# Editing an antibody Fv against the cyclase AcmA

The target was aklanonic acid methyl ester cyclase AcmA from Streptomyces galilaeus.

Target sequence: MSEQIAAVRRMVEAYNTGKTDDVADYIHPEYMNPGTLEFTSLRGPELFAINVAWVKKTFSEEARLEEVGIEERADWVRARLVLYGRHVGEMVGMAPTGRLFSGEQIHLLHFVDGKIHHHRDWPDYQGTYRQLGEPWPETEHRRP

Starting Fv, numbered sequentially along each chain: VH: EVTLKESGPALVKPTQTLTLTCTFSGFDLDSFFVDVGWIRQPPGKALEWLANILSEVMKLYNPSLKNRLTISKDTSKNQVVLTMTNMDPVDTATYYCARIEFEEAEVWGQGTMVTVSS VL: DIQMTQSPSSLSASVGDRVTITCLASEDIDNWLAWYQQKPGKAPKLLIYAASSLYSGVPSRFSGSGSGTDYTLTISSLQPEDFATYYCQQTLSYPWTFGGGTKVEIK

The two are predicted to dock like this:
Amino acid sequence: MSEQIAAVRRMVEAYNTGKTDDVADYIHPEYMNPGTLEFTSLRGPELFAINVAWVKKTFSEEARLEEVGIEERADWVRARLVLYGRHVGEMVGMAPTGRLFSGEQIHLLHFVDGKIHHHRDWPDYQGTYRQLGEPWPETEHRRP
Amino acid sequence: EVTLKESGPALVKPTQTLTLTCTFSGFDLDSFFVDVGWIRQPPGKALEWLANILSEVMKLYNPSLKNRLTISKDTSKNQVVLTMTNMDPVDTATYYCARIEFEEAEVWGQGTMVTVSS
Amino acid sequence: DIQMTQSPSSLSASVGDRVTITCLASEDIDNWLAWYQQKPGKAPKLLIYAASSLYSGVPSRFSGSGSGTDYTLTISSLQPEDFATYYCQQTLSYPWTFGGGTKVEIK
């Protein structure tokens, strides 16, 4: 098994267990996700741990990422995951709905020195909003 | 060897809808992680990114062209299709499709010139 | 949107010259930058990705450097086949944006 693929599976396990005390083993000190730049200047294992905690707080302790597929090419890994959760925490602009949902996500991870350095993800926001009973805001997304 | 080829009308009248296809050779579009993008270049001007398709549900569009663009995959024909509504002479450009590998346009099609004039 | 300002817009140089082209981003792009070469009537070709990584099959006279907002493409010894227009592109945020191009003419 590739060390890079193993690192991504450890990342998924951290989301599933909520345990982040050993993430520096596979998360680079300069780890960043461009989707968080609007909210924080944090980098590295601390940023990653905060993101894990947010998922558990927002989508319940039973929130789970399931691997659908994973592909490695050079220093990159691309994964297709499904997030299963219950909407129990405050999201920006959305009070908890209590609803179960599942949503596909695509993750792209670049490795430096054998650790996850850049991490971009694309959740299925439209499908998730529909399941939570909220209108999909047309002005923020193009029609499919 | 992976190749891409654009096809579609070379001349379009203002207000019409442009439909372009990108046909792939050398790999299957239904393989797990195939991203395709469209980029255009007006004559003598810089490149402009239009859209990417990552999956049937994950599509990204240039916000400056929102509500005019639609991108889709037809995996049975190994094709990606771009439509752009309400064409205007300023949209005259060479249109390229490209395979996006880990956020770089690694393989480009030869491009197709689209002229919009009355 | 992240604006990419490329300079110079054109330059003339002799075979064997060292050529540098600069690209300035309106905000920190953390090395999420690519360089492309485009010859007249042809599609662009990828030269450099991740600011400094040489794409497969690209001659070693091409190199990329920089960080933060400031990036440079260098051709260490200009060859006749390097007559082209060069573009930078940021890939950190959508929309992806390109520089205005630098036309390199052989003197």
């Amino acid at each position: 098994m590739s060390e890079q693929i193993a690192a991504v599976r450890r990342m998924v396990e951290a989301y599933n267990t909520g345990k982040t005390d050993d993430v520096a083993d596979y998360i680079h000190p300069e780890y960043m996700n461009p989707g968080t730049l609007e909210f924080t200047s944090l980098r590295g294992p601390e940023l990653f741990a905060i993101n894990v905690a947010w998922v558990k707080k927002t989508f319940s302790e039973e929130a789970r990422l399931e691997e659908v597929g994973i592909e490695e090419r050079a220093d990159w890994v691309r994964a297709r995951l499904v997030l299963y959760g219950r909407h129990v925490g405050e999201m920006v602009g959305m009070a908890p709905t209590g609803r179960l949902f599942s949503g596909e996500q695509i993750h792209l991870l670049h490795f430096v020195d054998g650790k996850i350095h850049h991490h971009r993800d694309w959740p299925d926001y439209q499908g998730t909003y529909r399941q939570l009973g909220e209108p999909w805001p047309e002005t923020e997304h193009r029609r499919p | 060897e992976v190749t891409l080829k654009e096809s579609g009308p070379a001349l379009v009248k203002p207000t019409q809808t442009l439909t372009l296809t990108c046909t792939f050779s050398g790999f299957d579009l239904d393989s797990f992680f195939v991203d395709v993008g469209w980029i255009r270049q007006p004559p003598g001007k810089a490149l402009e990114w239009l859209a990417n398709i990552l999956s049937e549900v994950m599509k990204l569009y240039n916000p400056s062209l929102k509500n005019r663009l639609t991108i889709s995959k037809d995996t049975s024909k190994n094709q990606v299709v771009l439509t752009m509504t309400n064409m205007d002479p300023v949209d005259t450009a060479t249109y390229y499709c490209a395979r996006i590998e880990f956020e770089e346009a690694e393989v480009w099609g030869q491009g197709t010139m689209v002229t919009v004039s009355s | 949107d992240i604006q990419m300002t490329q300079s110079p817009s054109s330059l003339s140089a002799s075979v064997g010259d060292r050529v540098t082209i600069t690209c300035l981003a309106s905000e920190d792009i953390d090395n999420w930058l690519a360089w492309y070469q485009q010859k007249p009537g042809k599609a662009p070709k990828l030269l450099i990705y991740a600011a400094s990584s040489l794409y497969s099959g690209v001659p070693s006279r091409f190199s990329g450097s920089g960080s933060g907002t400031d990036y440079t493409l260098t051709i260490s010894s200009l060859q006749p086949e390097d007559f082209a227009t060069y573009y930078c592109q940021q890939t950190l945020s959508y929309p992806w944006t390109f520089g205005g191009g630098t036309k390199v003419e052989i003197k």

All structures and binding effects described here were predicted by computation, not measured.

## 1. Heavy-chain M58I

Heavy-chain M58I, in CDR-H2, made the predicted hold on the target far tighter. Methionine had touched target I106 and W122. Isoleucine kept both and added E104, Q105, P123 and D124, while heavy-chain S55 and V57 also engaged target E104. A compact, branched hydrophobe apparently fitted these strands better than a flexible one. This design became the running best.

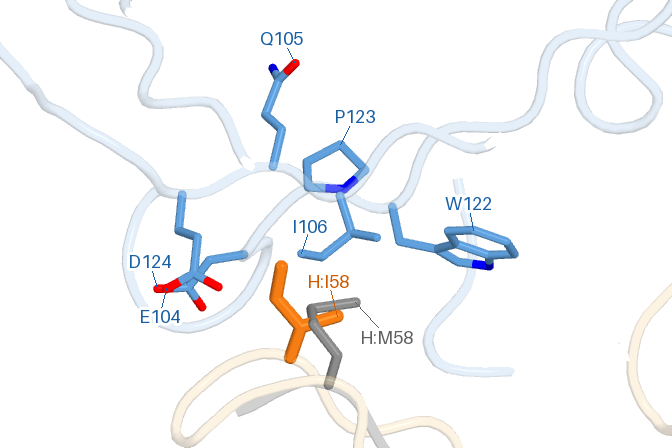
Heavy-chain M58I, with the old side chain in gray, the new one in orange, and target residues including E104, I106 and W122 in blue. The close-ups each come from a single predicted structure, whose polar contacts are dashed; the text counts only contacts that most of the models share.

## 2. Light-chain L92F

The modelled interface with light-chain L92F was about as good as that of the running best. This CDR-L3 residue traded target P34 for H118 and kept its backbone hydrogen bond to target R120, which needs no particular side chain. The edit was dropped.

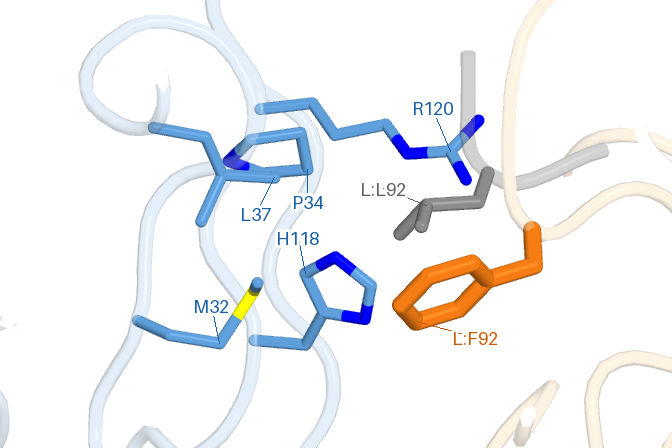
Light-chain L92F beside target P34, H118 and R120.

## 3. Heavy-chain L60F + E101Y + light-chain L92W

In this binder, heavy-chain L60F + E101Y + light-chain L92W left predicted binding essentially unchanged. Phenylalanine stayed on target W122, tyrosine replaced a salt bridge to target R73 with a hydrogen bond to E71, and tryptophan added packing against target H118 and R120. The pose shifted and heavy-chain I58 lost target I106 and P123, perhaps cancelling any gains. None of the edits was kept.

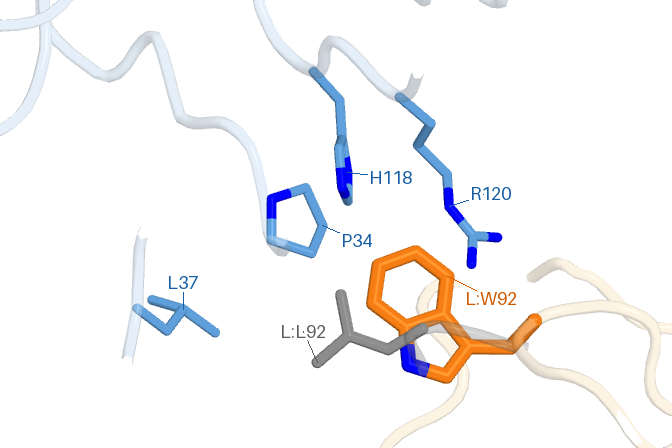
Light-chain L92W near target P34, L37, H118 and R120.

## 4. Heavy-chain I58Q + light-chain W32F

With heavy-chain I58Q + light-chain W32F, the computed hold was neither tighter nor looser. Glutamine packed less widely but hydrogen-bonded to the backbone of target E104 and W122, plausibly an even trade. In CDR-L1, phenylalanine reached target P34 but could not keep the hydrogen bond to H118. The running best stood.

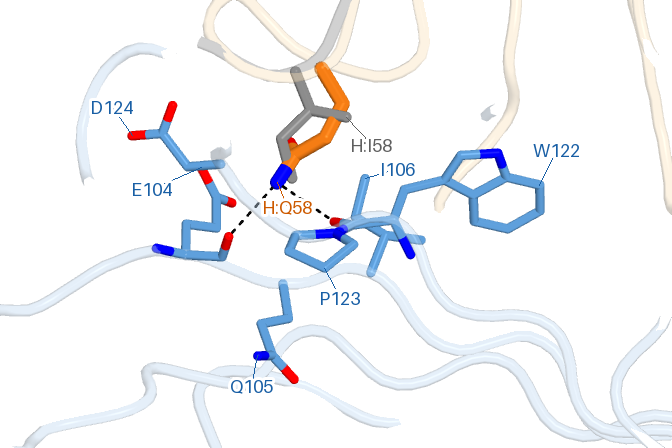
Heavy-chain I58Q against target E104, I106 and W122.

## 5. Heavy-chain F33W + F102I

The predicted interface for heavy-chain F33W + F102I was better than that of the running best. In a shifted pose, the CDR-H1 tryptophan hydrogen-bonded to target E71 and took over R73, W76 and V77, previously covered by heavy-chain F102. The smaller CDR-H3 isoleucine touched only target W76. It may have made room for the indole, though neither edit was tested alone. Both were carried forward.

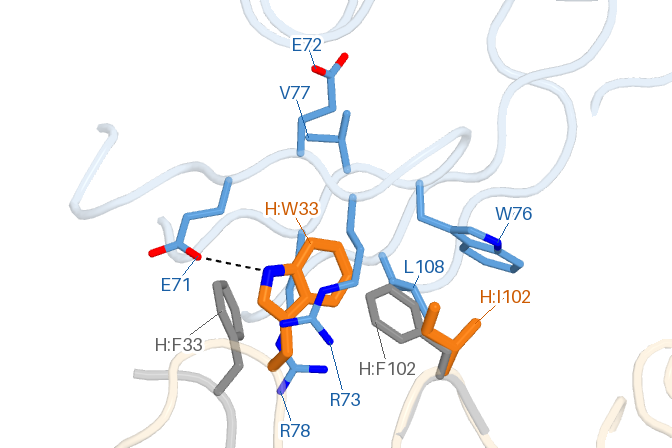
Heavy-chain F33W + F102I near target E71, R73, W76 and R78, with the old binder laid onto the new pose.

## 6. Heavy-chain W33D + L54I + E101F

Heavy-chain W33D + L54I + E101F greatly reduced predicted binding. The pose moved, and aspartate formed salt bridges with target R78 and R80 but gave up most of the indole's packing. Isoleucine added target I106, while phenylalanine lost the salt bridge to target R73. The new charge pairs probably could not repay these losses, and the design was discarded.

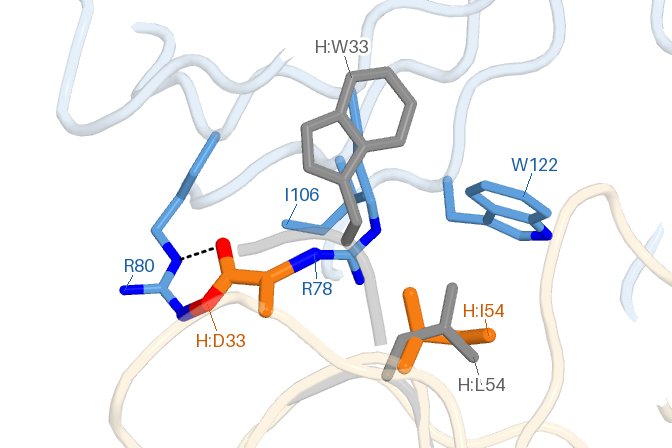
Heavy-chain W33D + L54I near target R78, R80, I106 and W122, with the old binder laid onto the new pose.

## 7. Light-chain Y94K

Light-chain Y94K loosened the predicted hold. The CDR-L3 tyrosine had hydrogen-bonded to target W122, whereas lysine paired with E140 near the target's C-terminus. A salt bridge to that possibly mobile tail may have been worth less than the contact it replaced. The running best was unchanged.

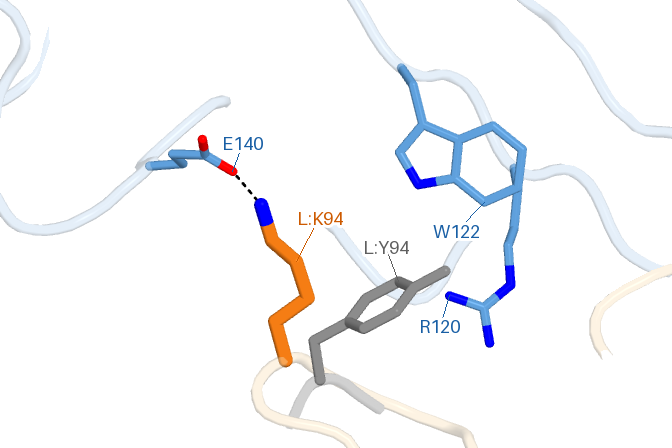
Light-chain Y94K with target R120, W122 and E140.

## 8. Heavy-chain S55T + light-chain S93L + Y94K

The computed interface for heavy-chain S55T + light-chain S93L + Y94K was slightly better than that of the running best. Threonine exchanged a hydrogen bond to target E104 for packing on I106. Leucine replaced a serine that only grazed the target, and reached target P34, R142 and R143.

Lysine now bonded to the backbone of target R143 and P144, despite lying near the like-charged R120. Since it had hurt alone, the gain presumably depended on one or both companions. All three edits were kept.

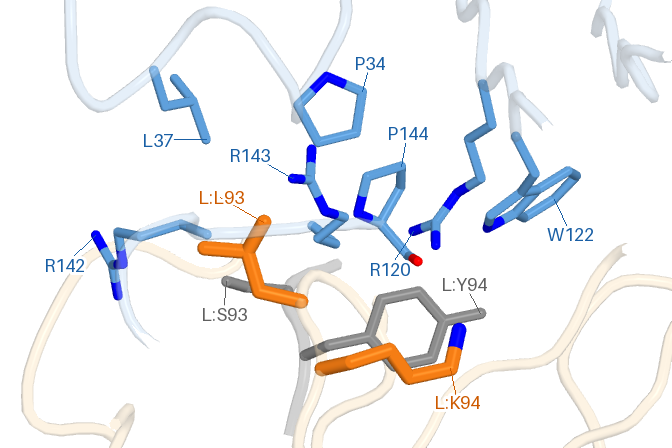
Light-chain S93L + Y94K among target P34, R120, R142, R143 and P144.

## 9. Heavy-chain T55S + E101R + light-chain K94Y

In this binder, heavy-chain T55S + E101R + light-chain K94Y reduced predicted binding. The two reversions returned serine to target E104 and tyrosine to target W122. Arginine turned the salt bridge with target R73 into a meeting of positive charges, a likely cause that was not isolated. The edits were dropped.

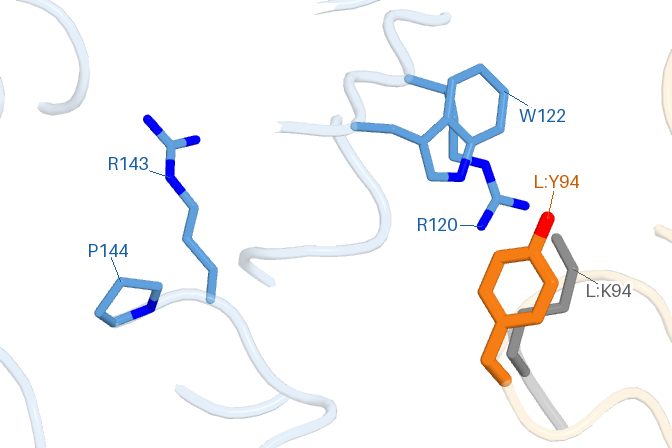
Light-chain K94Y with target R120, W122, R143 and P144.

## 10. Light-chain W32Y

Light-chain W32Y left the modelled hold slightly looser. Tyrosine hydrogen-bonded to target H118 and touched M32 and P34, but lost W76 and R120. In this pose the larger indole seemed to span the site better, and it stayed.

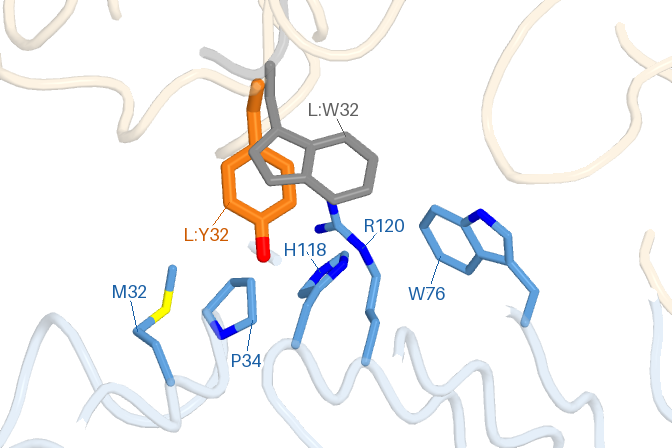
Light-chain W32Y among target M32, P34, W76, H118 and R120.

## 11. Light-chain L92Y + K94Y

The predicted interface for light-chain L92Y + K94Y roughly matched that of the running best. Light-chain Y92 moved from target P34 to M32 and L37, retaining the backbone bond to R120. Light-chain Y94 let go of the target's tail and only brushed W122, suggesting that the tail contacts were replaceable. Neither edit was kept.

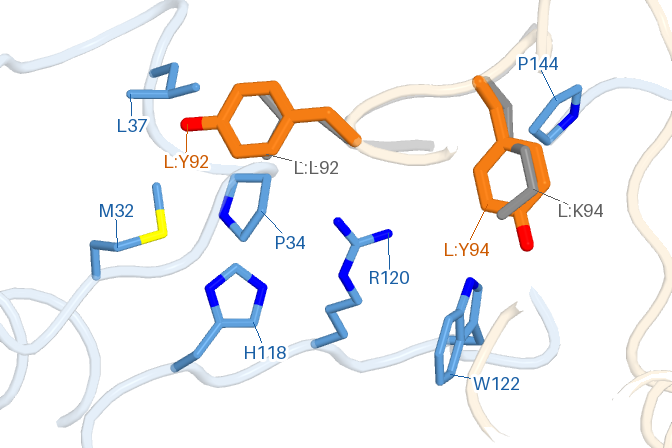
Light-chain L92Y + K94Y near target M32, L37, R120 and W122.

## 12. Heavy-chain L60M

Heavy-chain L60M did not appreciably alter predicted binding. Methionine rested on target W122 as leucine had, so either aliphatic side chain seemed adequate at this CDR-H2 position. Leucine was retained.

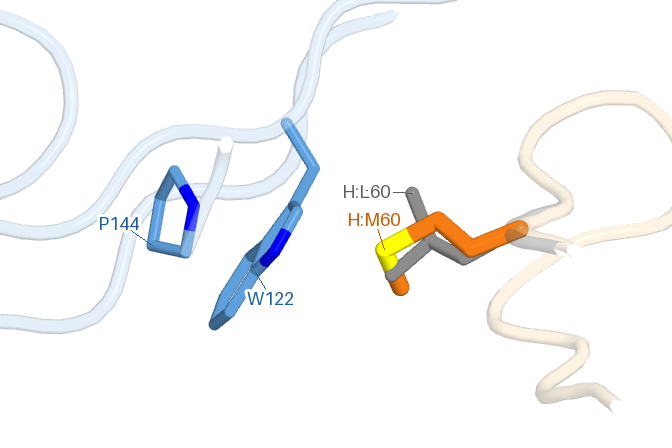
Heavy-chain L60M beside target W122 and P144.

## 13. Heavy-chain F32H + light-chain T91E

After heavy-chain F32H + light-chain T91E, the expected hold was about the same. Histidine abandoned phenylalanine's broad packing over target G69 to E71 and R78 to A79 and R80, while glutamate preserved a backbone bond to target R120. Heavy-chain W33 gained backbone bonds to target E71 and R73, but the contacts did not fully explain why so much lost packing was tolerated. The running best stood.

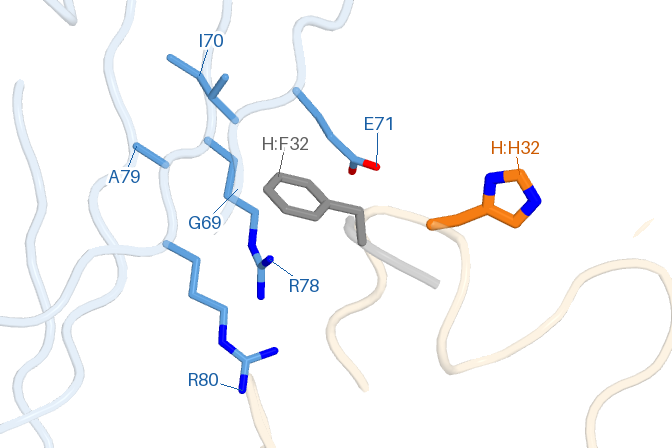
Heavy-chain F32H near target G69, E71, R78 and R80.

## 14. Heavy-chain V57H + L60F

The modelled interface for heavy-chain V57H + L60F was worse than that of the running best. Histidine kept target D124 but lost E104, and phenylalanine added target Y125 to W122. Heavy-chain W33 also lost its hydrogen bond to target E71. L60F had appeared in the neutral third design, which tentatively pointed to the histidine or the pairing. Both were dropped.

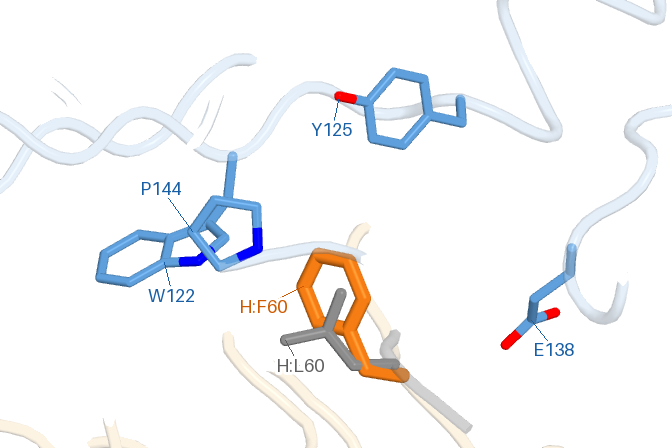
Heavy-chain L60F beside target W122 and Y125.

## 15. Heavy-chain Y61H + E103D

In this binder, heavy-chain Y61H + E103D weakened predicted binding. Histidine gained hydrogen bonds to target E140. The shorter CDR-H3 acid kept its salt bridge to target R120 but no longer reached W122, and heavy-chain W33 lost target E72, W76 and V77. Glutamate's length may therefore have mattered, though the edits were not separated. Neither was kept.

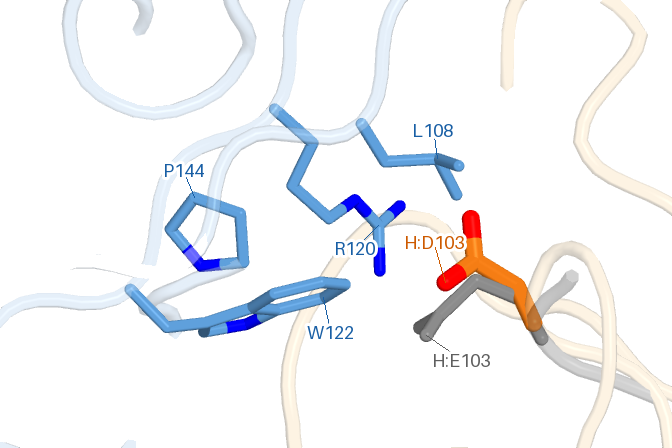
Heavy-chain E103D with target L108, R120 and W122.

## 16. Light-chain W32Y + K94W

Light-chain W32Y + K94W made the computed hold slightly looser. Tyrosine again lost target W76, while tryptophan kept the backbone bond to target R143 but released P144. The outcome resembled that of W32Y alone, suggesting that K94W changed little. The design was set aside.

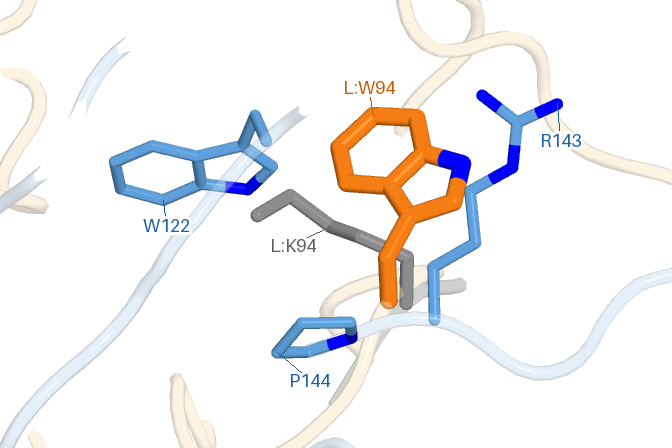
Light-chain K94W near target W122, R143 and P144.

## 17. Heavy-chain T55Y

The predicted interface for heavy-chain T55Y was on a par with that of the running best. Tyrosine left target I106 and only skimmed R78 and R80. Heavy-chain F32 and V57 picked up target I106 instead, which may have compensated. Threonine stayed.

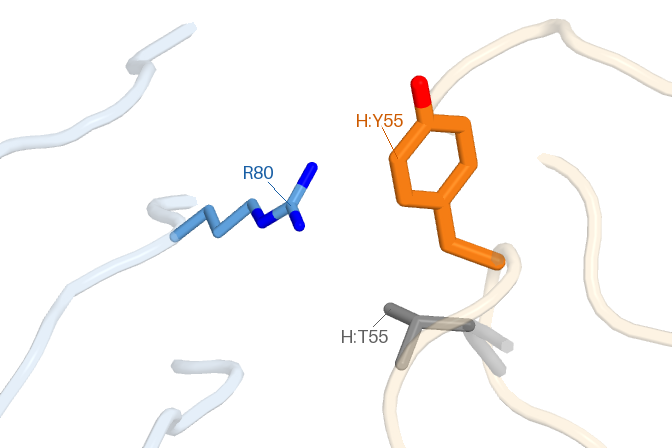
Heavy-chain T55Y near target R80, with the old binder laid onto the new pose.

## 18. Heavy-chain T55N + light-chain E27D

Heavy-chain T55N + light-chain E27D had little effect on expected binding. Asparagine swapped packing on target I106 for a hydrogen bond to E104. The shorter CDR-L1 acid lost its salt bridge to target R142, another hint that individual tail contacts were dispensable. Neither edit was carried forward.

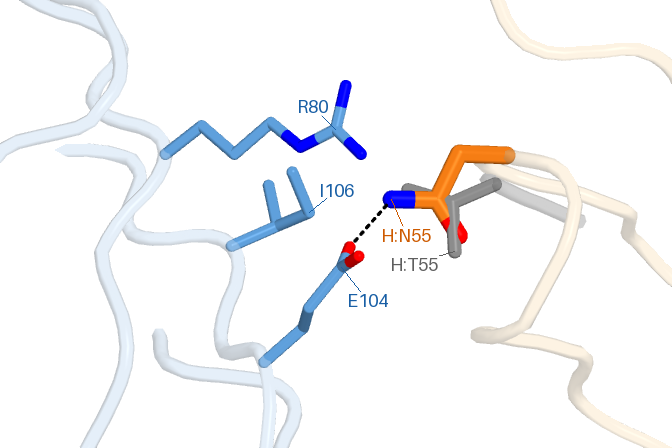
Heavy-chain T55N with target R80, E104 and I106.

## 19. Heavy-chain I58R

Heavy-chain I58R made the predicted hold far looser. Arginine formed a salt bridge with target E104 and bonded to the backbone of E104 and W122, but packed only against I106. The pose shifted, and heavy-chain F32 left target G69, I70 and E71. Since glutamine had been tolerated here, length or charge was a likelier problem than polarity itself. Isoleucine was retained.

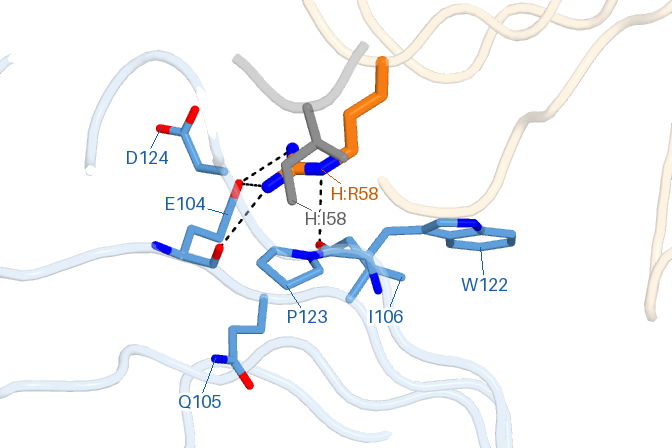
Heavy-chain I58R against target E104, I106 and W122.

## What AcmA wants from a binder

The overall best was design 8, which carried heavy-chain F33W + S55T + M58I + F102I and light-chain S93L + Y94K. It was predicted to bind far better than the starting Fv, and its interface was modelled with confidence.

Final sequence: VH: EVTLKESGPALVKPTQTLTLTCTFSGFDLDSFWVDVGWIRQPPGKALEWLANILTEVIKLYNPSLKNRLTISKDTSKNQVVLTMTNMDPVDTATYYCARIEIEEAEVWGQGTMVTVSS VL: DIQMTQSPSSLSASVGDRVTITCLASEDIDNWLAWYQQKPGKAPKLLIYAASSLYSGVPSRFSGSGSGTDYTLTISSLQPEDFATYYCQQTLLKPWTFGGGTKVEIK

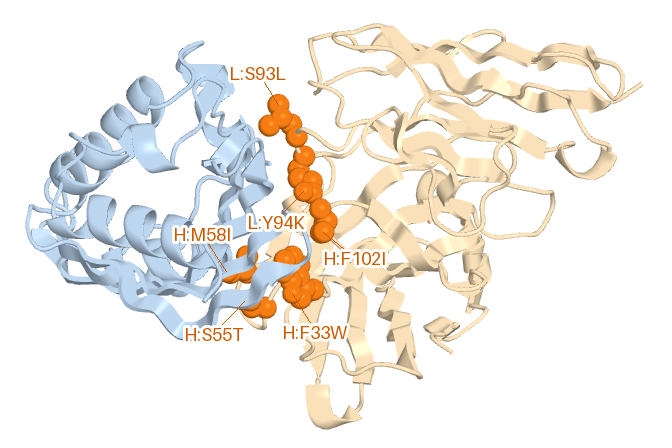
The final complex, with the target in pale blue, the binder in pale orange and the side chains that differ from the start as orange spheres.

The predictions favored close packing on two patches of target strands. Around target I106 and W122, heavy-chain position 58 did well with a compact isoleucine, the only single edit to bring a gain, supported by aliphatic residues at heavy-chain 54, 57 and 60. Across target E71 to R78, they favored tryptophan at heavy-chain 33 paired with isoleucine at 102.

Around these patches, the best model matched heavy-chain D35, E101 and E103 to target R78, R73 and R120, respectively. Tryptophan was mildly preferred to tyrosine at light-chain 32, beside target W76 and H118. Light-chain 91 and 92 held target R120 through their backbones and accepted other side chains, and heavy-chain 55 was similarly permissive. Contacts with the target's tail seemed to offer little extra.

The predictions argued most directly against arginine at heavy-chain 58, and also against light-chain Y94K on its own. With less certainty, because the edits came in groups, they disfavored heavy-chain W33D, V57H, E101R and E103D. Designs that gained a salt bridge while giving up broad packing on either patch fared worst.